# Recognition of a Streptomyces carbohydrate-binding module by a nanobody

The target is a carbohydrate-binding module family 20 domain-containing protein from Streptomyces.

Target sequence: MAESSVVATFNVTAYTRWGQQVHVTGDRPELGSWNPDKAVPLSSAAYPTWSATVVLPANTPVEYKYVIKGDNAPVVWESGLNRSTVTPPTGTYITHENFRD

Starting nanobody, numbered sequentially along the chain: QVQLVESGGGLVQAGGSLRLSCAASGIIVRLNIMAWYRQDPGKQRALVARIYPGGDTKYDDSVKGRFTISRDNAKNTVHLQMNSLKPEDTAVYYCNAFSPRNSREYWGQGTQVTVSS

Every structure and outcome here comes from computational prediction, and none from a laboratory measurement.

## The CDR2 and CDR3 loops

Trial 1 makes the mutation D56R in the binder's CDR2. The aspartate hydrogen-bonds to target N35 and lies against target K38, with which it forms a salt bridge. Predicted affinity falls sharply, and the variant cannot be placed reliably on the target. A long, positive side chain beside a lysine probably turns attraction into repulsion. The starting design remains the incumbent, the best design so far.

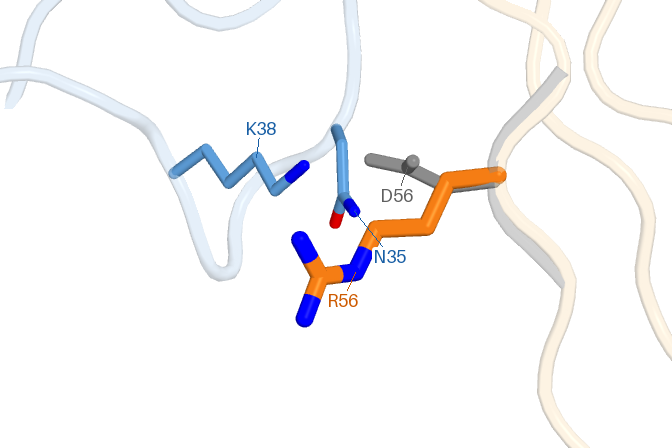
D56R is laid onto the earlier design's pose beside target N35 and K38, with the old side chain gray, the new one orange and target residues blue. These views use one predicted model apiece and draw its polar contacts as dashes; some don't hold up in repeat predictions, and the text doesn't count them.

Trial 2 tests N102L in CDR3, where the asparagine only grazes target K65, G80 and L81. The modelled interaction is essentially unchanged, and the incumbent stays. Leucine brushes the same residues, apparently too lightly for its hydrophobic surface to matter.

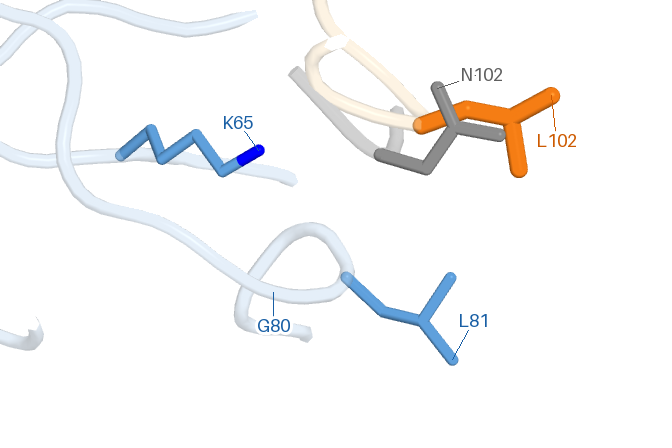
N102L is shown near target K65, G80 and L81.

Trial 3 combines P100L and N102S in CDR3. The proline rests against target W34 and hydrogen-bonds through its backbone to target K65, while the asparagine sits at the fringe. The pair is predicted to improve binding and becomes the incumbent. L100 keeps the proline's contacts and also reaches target W77, S102 remains peripheral, and a backbone hydrogen bond between binder R101 and target N82 is lost. Spanning both tryptophans is a plausible benefit, but this trial cannot apportion credit between the mutations.

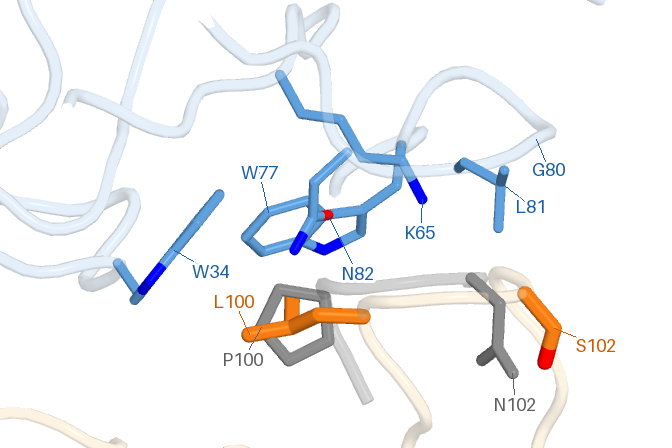
P100L and N102S are shown with target W34, K65, W77, G80, L81 and N82.

Trial 4, L100I, replaces the leucine that touches target W34 and W77 with its isomer. Predicted affinity rises, and I100 joins S102 in the incumbent. Both tryptophan contacts and the backbone bond to target K65 persist, so the contacts alone do not explain the gain. Isoleucine branches closer to the backbone, which may steady the loop or fit the rings more closely.

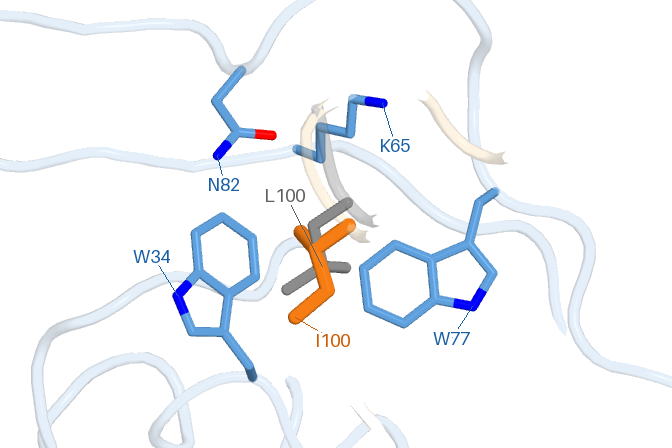
L100I is shown with target W34, K65, W77 and N82.

## The target's tryptophans and their neighbors

Trial 5 introduces F98M in CDR3, where the phenylalanine lies against target W77. The modelled interaction gets much weaker. Methionine still touches W77, which suggests that hydrophobic contact alone is insufficient here. A flat, rigid ring probably complements the indole better than a flexible chain does.

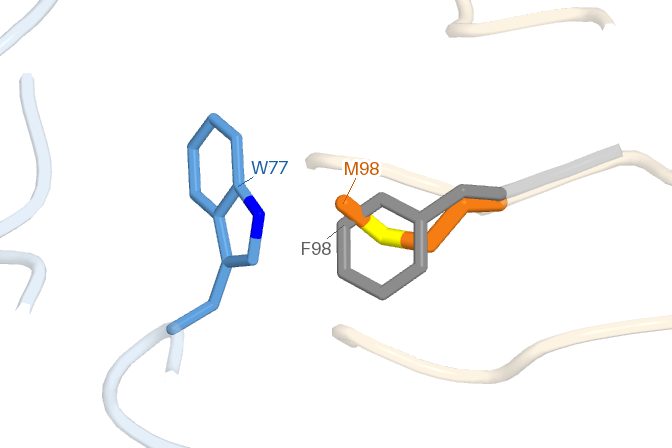
F98M is shown beside target W77.

Trial 6 tests I100F, exchanging the isoleucine that meets target W34 and W77 for an aromatic residue. The mutation is predicted to impair binding. Phenylalanine keeps the existing contacts and adds target N82, while binder Y52, D56 and S103 gain packing against target W34, N35 and S79, respectively. More contact need not mean a better fit, and the larger ring may sit awkwardly in this space.

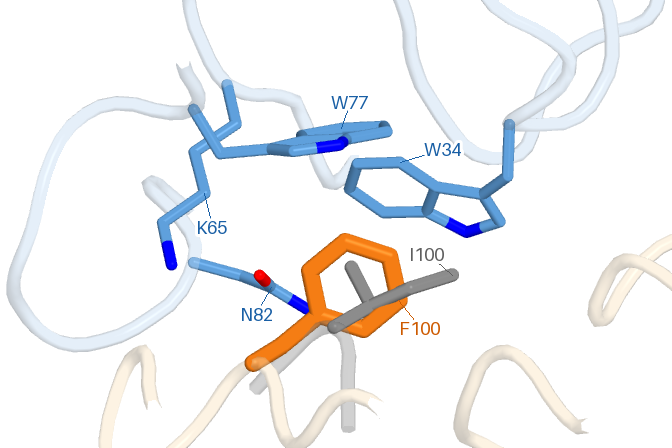
I100F is shown with target W34, K65, W77 and N82.

Trial 7 makes P53H in CDR2, where the proline sits against target W34. Predicted affinity falls steeply, and no dependable binding arrangement emerges. Proline offers a compact nonpolar ring and restrains the backbone, and the larger, polar histidine may forfeit both advantages.

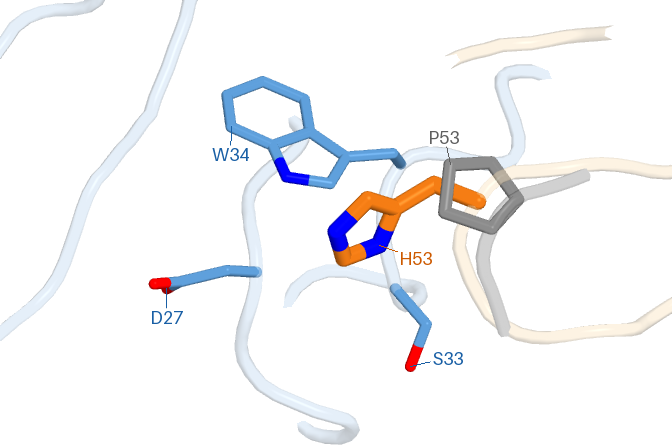
P53H is shown near target D27, S33 and W34.

In trial 8, I100T replaces the isoleucine spanning the target's W34 and W77. This is predicted to destabilize the complex greatly. Threonine still touches both rings and keeps the backbone bond to target K65, and binder R101 regains its bond to target N82. Since threonine shares isoleucine's branching, the likely cost is a smaller side chain that presents a hydroxyl to a largely nonpolar surface.

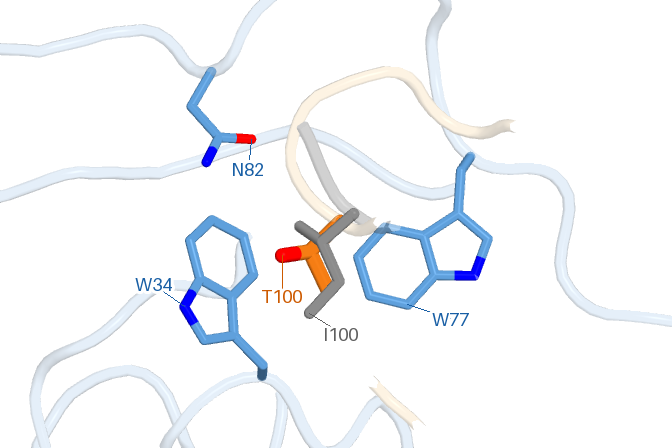
I100T is shown with target W34, W77 and N82.

Trial 9, D56I, changes the CDR2 aspartate that engages target N35 and K38. The modelled interaction becomes far weaker, and the binder's placement is uncertain. Isoleucine can supply neither the side-chain hydrogen bond nor the salt bridge. Because a neutral replacement also fares badly, the D56R result probably reflects the loss of these interactions as well as any repulsion.

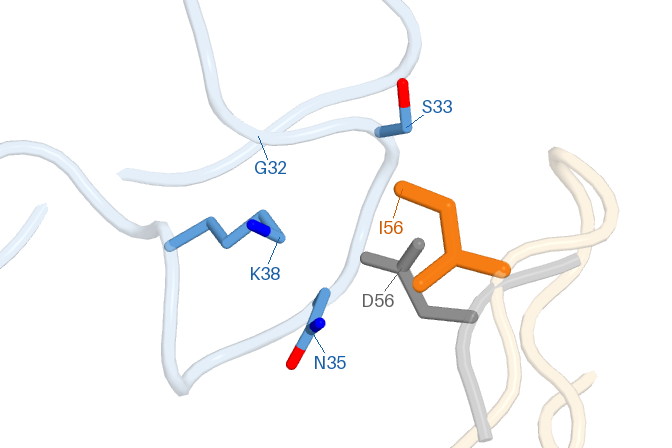
D56I is shown near target G32, S33, N35 and K38.

Trial 10 moves to CDR1 with I33R, at an isoleucine that leans on target W77. Predicted affinity drops a long way, leaving no trustworthy model of the complex. Arginine probably brings too much length and charge to a spot suited to compact hydrophobic packing.

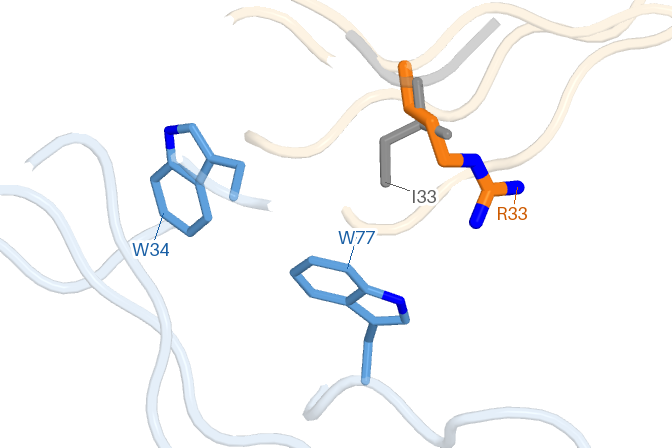
I33R is shown beside target W34 and W77.

Trial 11, I100P, puts the starting residue back in place of the isoleucine contacting target W34 and W77. It is predicted to impair binding severely. Proline retains W34 and the backbone bond to target K65 but loses W77. The bond from binder R101 to target N82 returns, yet seems a poor substitute for isoleucine's packing.

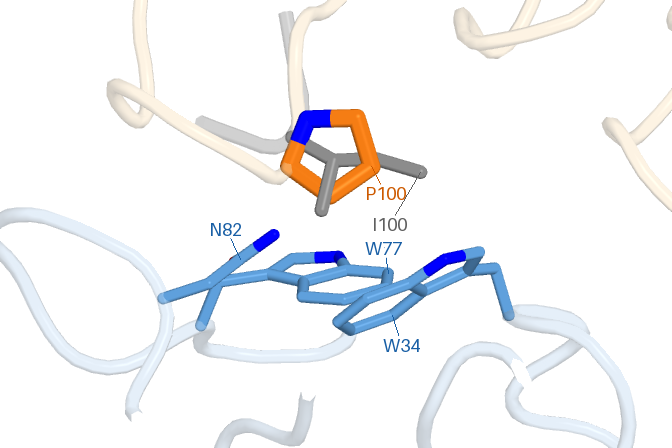
I100P is shown with target W34, W77 and N82.

Trial 12 tests P53Y at the CDR2 proline adjoining target W34. The modelled interaction weakens greatly. Tyrosine keeps W34 and extends to target D27 and S33, but binder I100 loses contact with target W77. The bulky ring may shift the binder enough to disturb packing in another loop. As with histidine, the loss of proline's rigidity could also contribute.

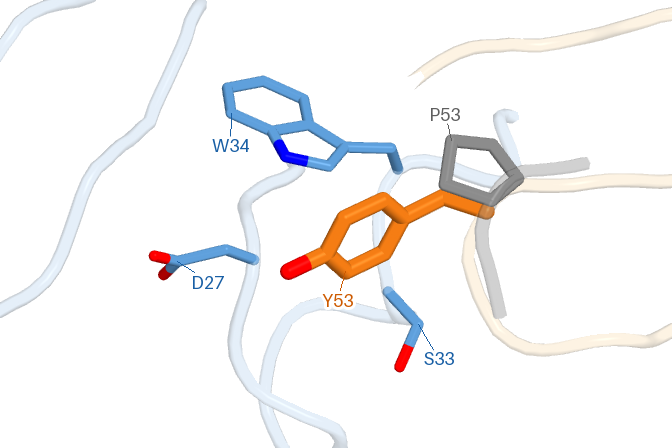
P53Y is shown with target D27, S33 and W34.

## The rim and center of the interface

Trial 13 pairs K58F in CDR2 with R101Y in CDR3. The lysine forms a salt bridge with target D37, and the arginine lies along target L81. Together the mutations are predicted to destabilize the complex substantially. F58 finds no lasting contact, and Y101 only skims target K65, G80, L81 and N82. The lost salt bridge, the reduced packing or both could be responsible.

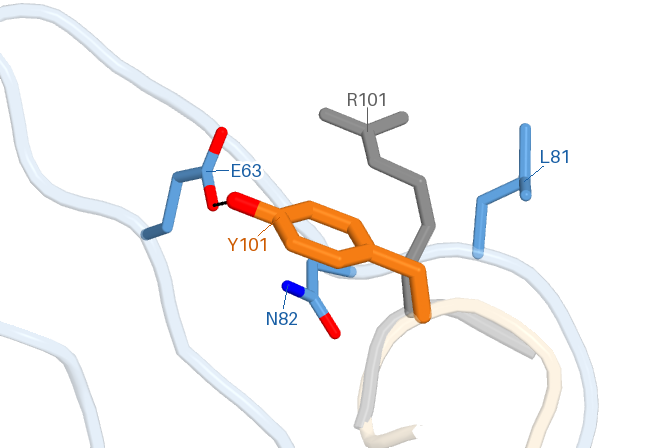
R101Y is shown near target E63, L81 and N82.

Trial 14 makes S102R in CDR3, where the serine has only a glancing contact with target K65. The modelled interaction gets stronger, and the incumbent now carries I100 and R102. The arginine makes no persistent contact with the target, so direct contacts do not explain the gain. An effect on loop shape or longer-range electrostatics is possible.

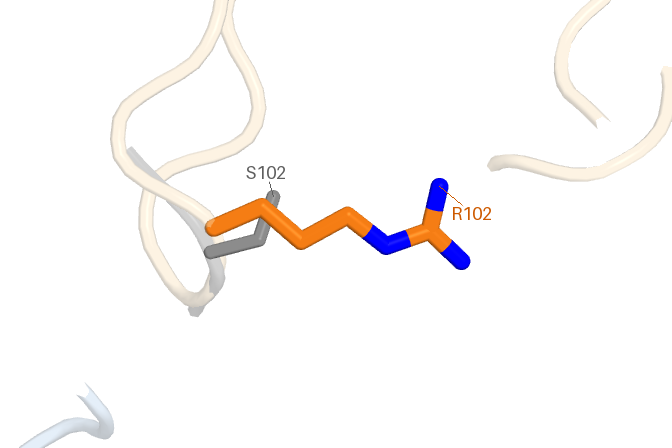
S102R is shown with no target residue close enough to be drawn.

Trial 15 applies I100P to this incumbent, whose isoleucine still touches target W34 and W77. Predicted affinity falls sharply. Proline again keeps W34 and the backbone bond to target K65 while giving up W77. The predicted preference for isoleucine thus holds with either serine or arginine at binder position 102.

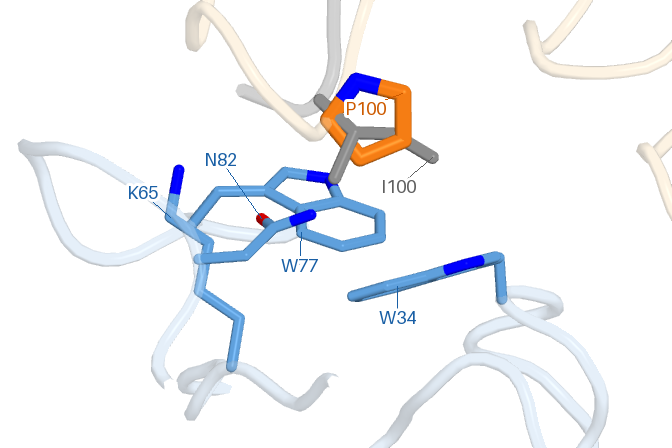
I100P is shown with target W34, K65, W77 and N82.

Trial 16 combines D56Y and R101K, changing the aspartate bonded to target N35 and K38 and the arginine resting on target L81. The pair is predicted to impair binding heavily, and the binder has no well-defined position on the target. Losing the aspartate could suffice, judging by D56R and D56I, so the effect of R101K remains unknown.

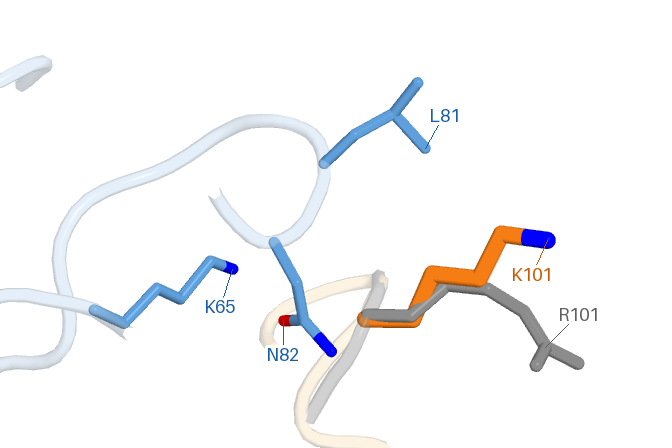
R101K is shown near target K65, L81 and N82.

Trial 17, I100V, trims one carbon from the isoleucine that contacts target W34 and W77. The modelled interaction gets weaker. Valine keeps W34 and the backbone bond to target K65, and binder R101 gains its own backbone bond to K65, but the contact with W77 disappears. Although branched and nonpolar, valine appears to cover too little of the two rings.

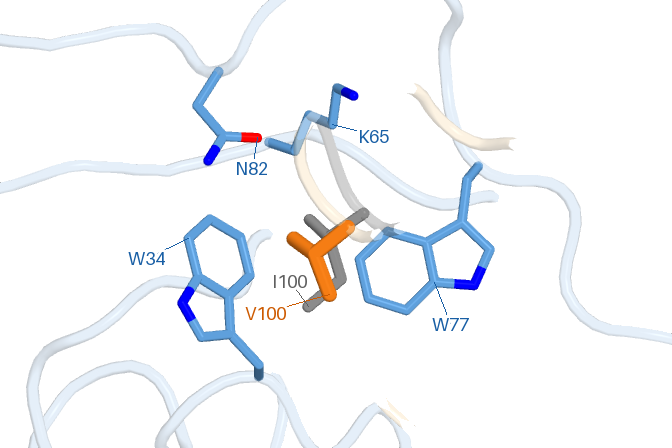
I100V is shown with target W34, K65, W77 and N82.

## The interface as a whole

The best design overall is the incumbent from trial 14. It differs from the start by P100I and N102R, its predicted affinity is much higher, and its interface is modelled with confidence.

Final nanobody: QVQLVESGGGLVQAGGSLRLSCAASGIIVRLNIMAWYRQDPGKQRALVARIYPGGDTKYDDSVKGRFTISRDNAKNTVHLQMNSLKPEDTAVYYCNAFSIRRSREYWGQGTQVTVSS

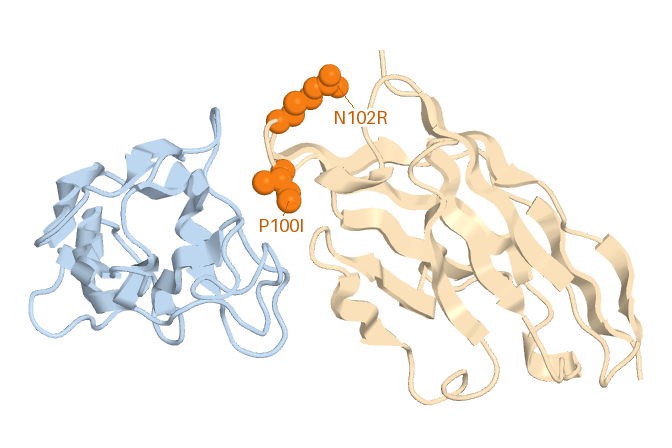
The final complex is shown with the target pale blue, the binder pale orange and the side chains changed by P100I and N102R as orange spheres.

The predictions favor a binder that fits closely around the target's W34 and W77. On the binder, that means a compact hydrophobic residue such as isoleucine at position 33, proline at 53, an aromatic ring at 98 and an aliphatic side chain at 100 that reaches both tryptophans. Isoleucine serves best at 100, ahead of leucine and of the smaller, polar or aromatic residues tried.

Around this center, the predictions favor aspartate at binder position 56, facing target N35 and K38. The best design also keeps K58 paired with target D37 and R101 against target L81, though neither is tested alone. Binder Y52, against target N35 and P36, and S103, hydrogen-bonded to target K65 and the backbone of E78, are never varied. Arginine is favored at 102 without an evident partner. The changes to avoid are removing the negative charge at 56, putting a long, charged residue at 33, enlarging 53, giving up the ring at 98 and shrinking 100.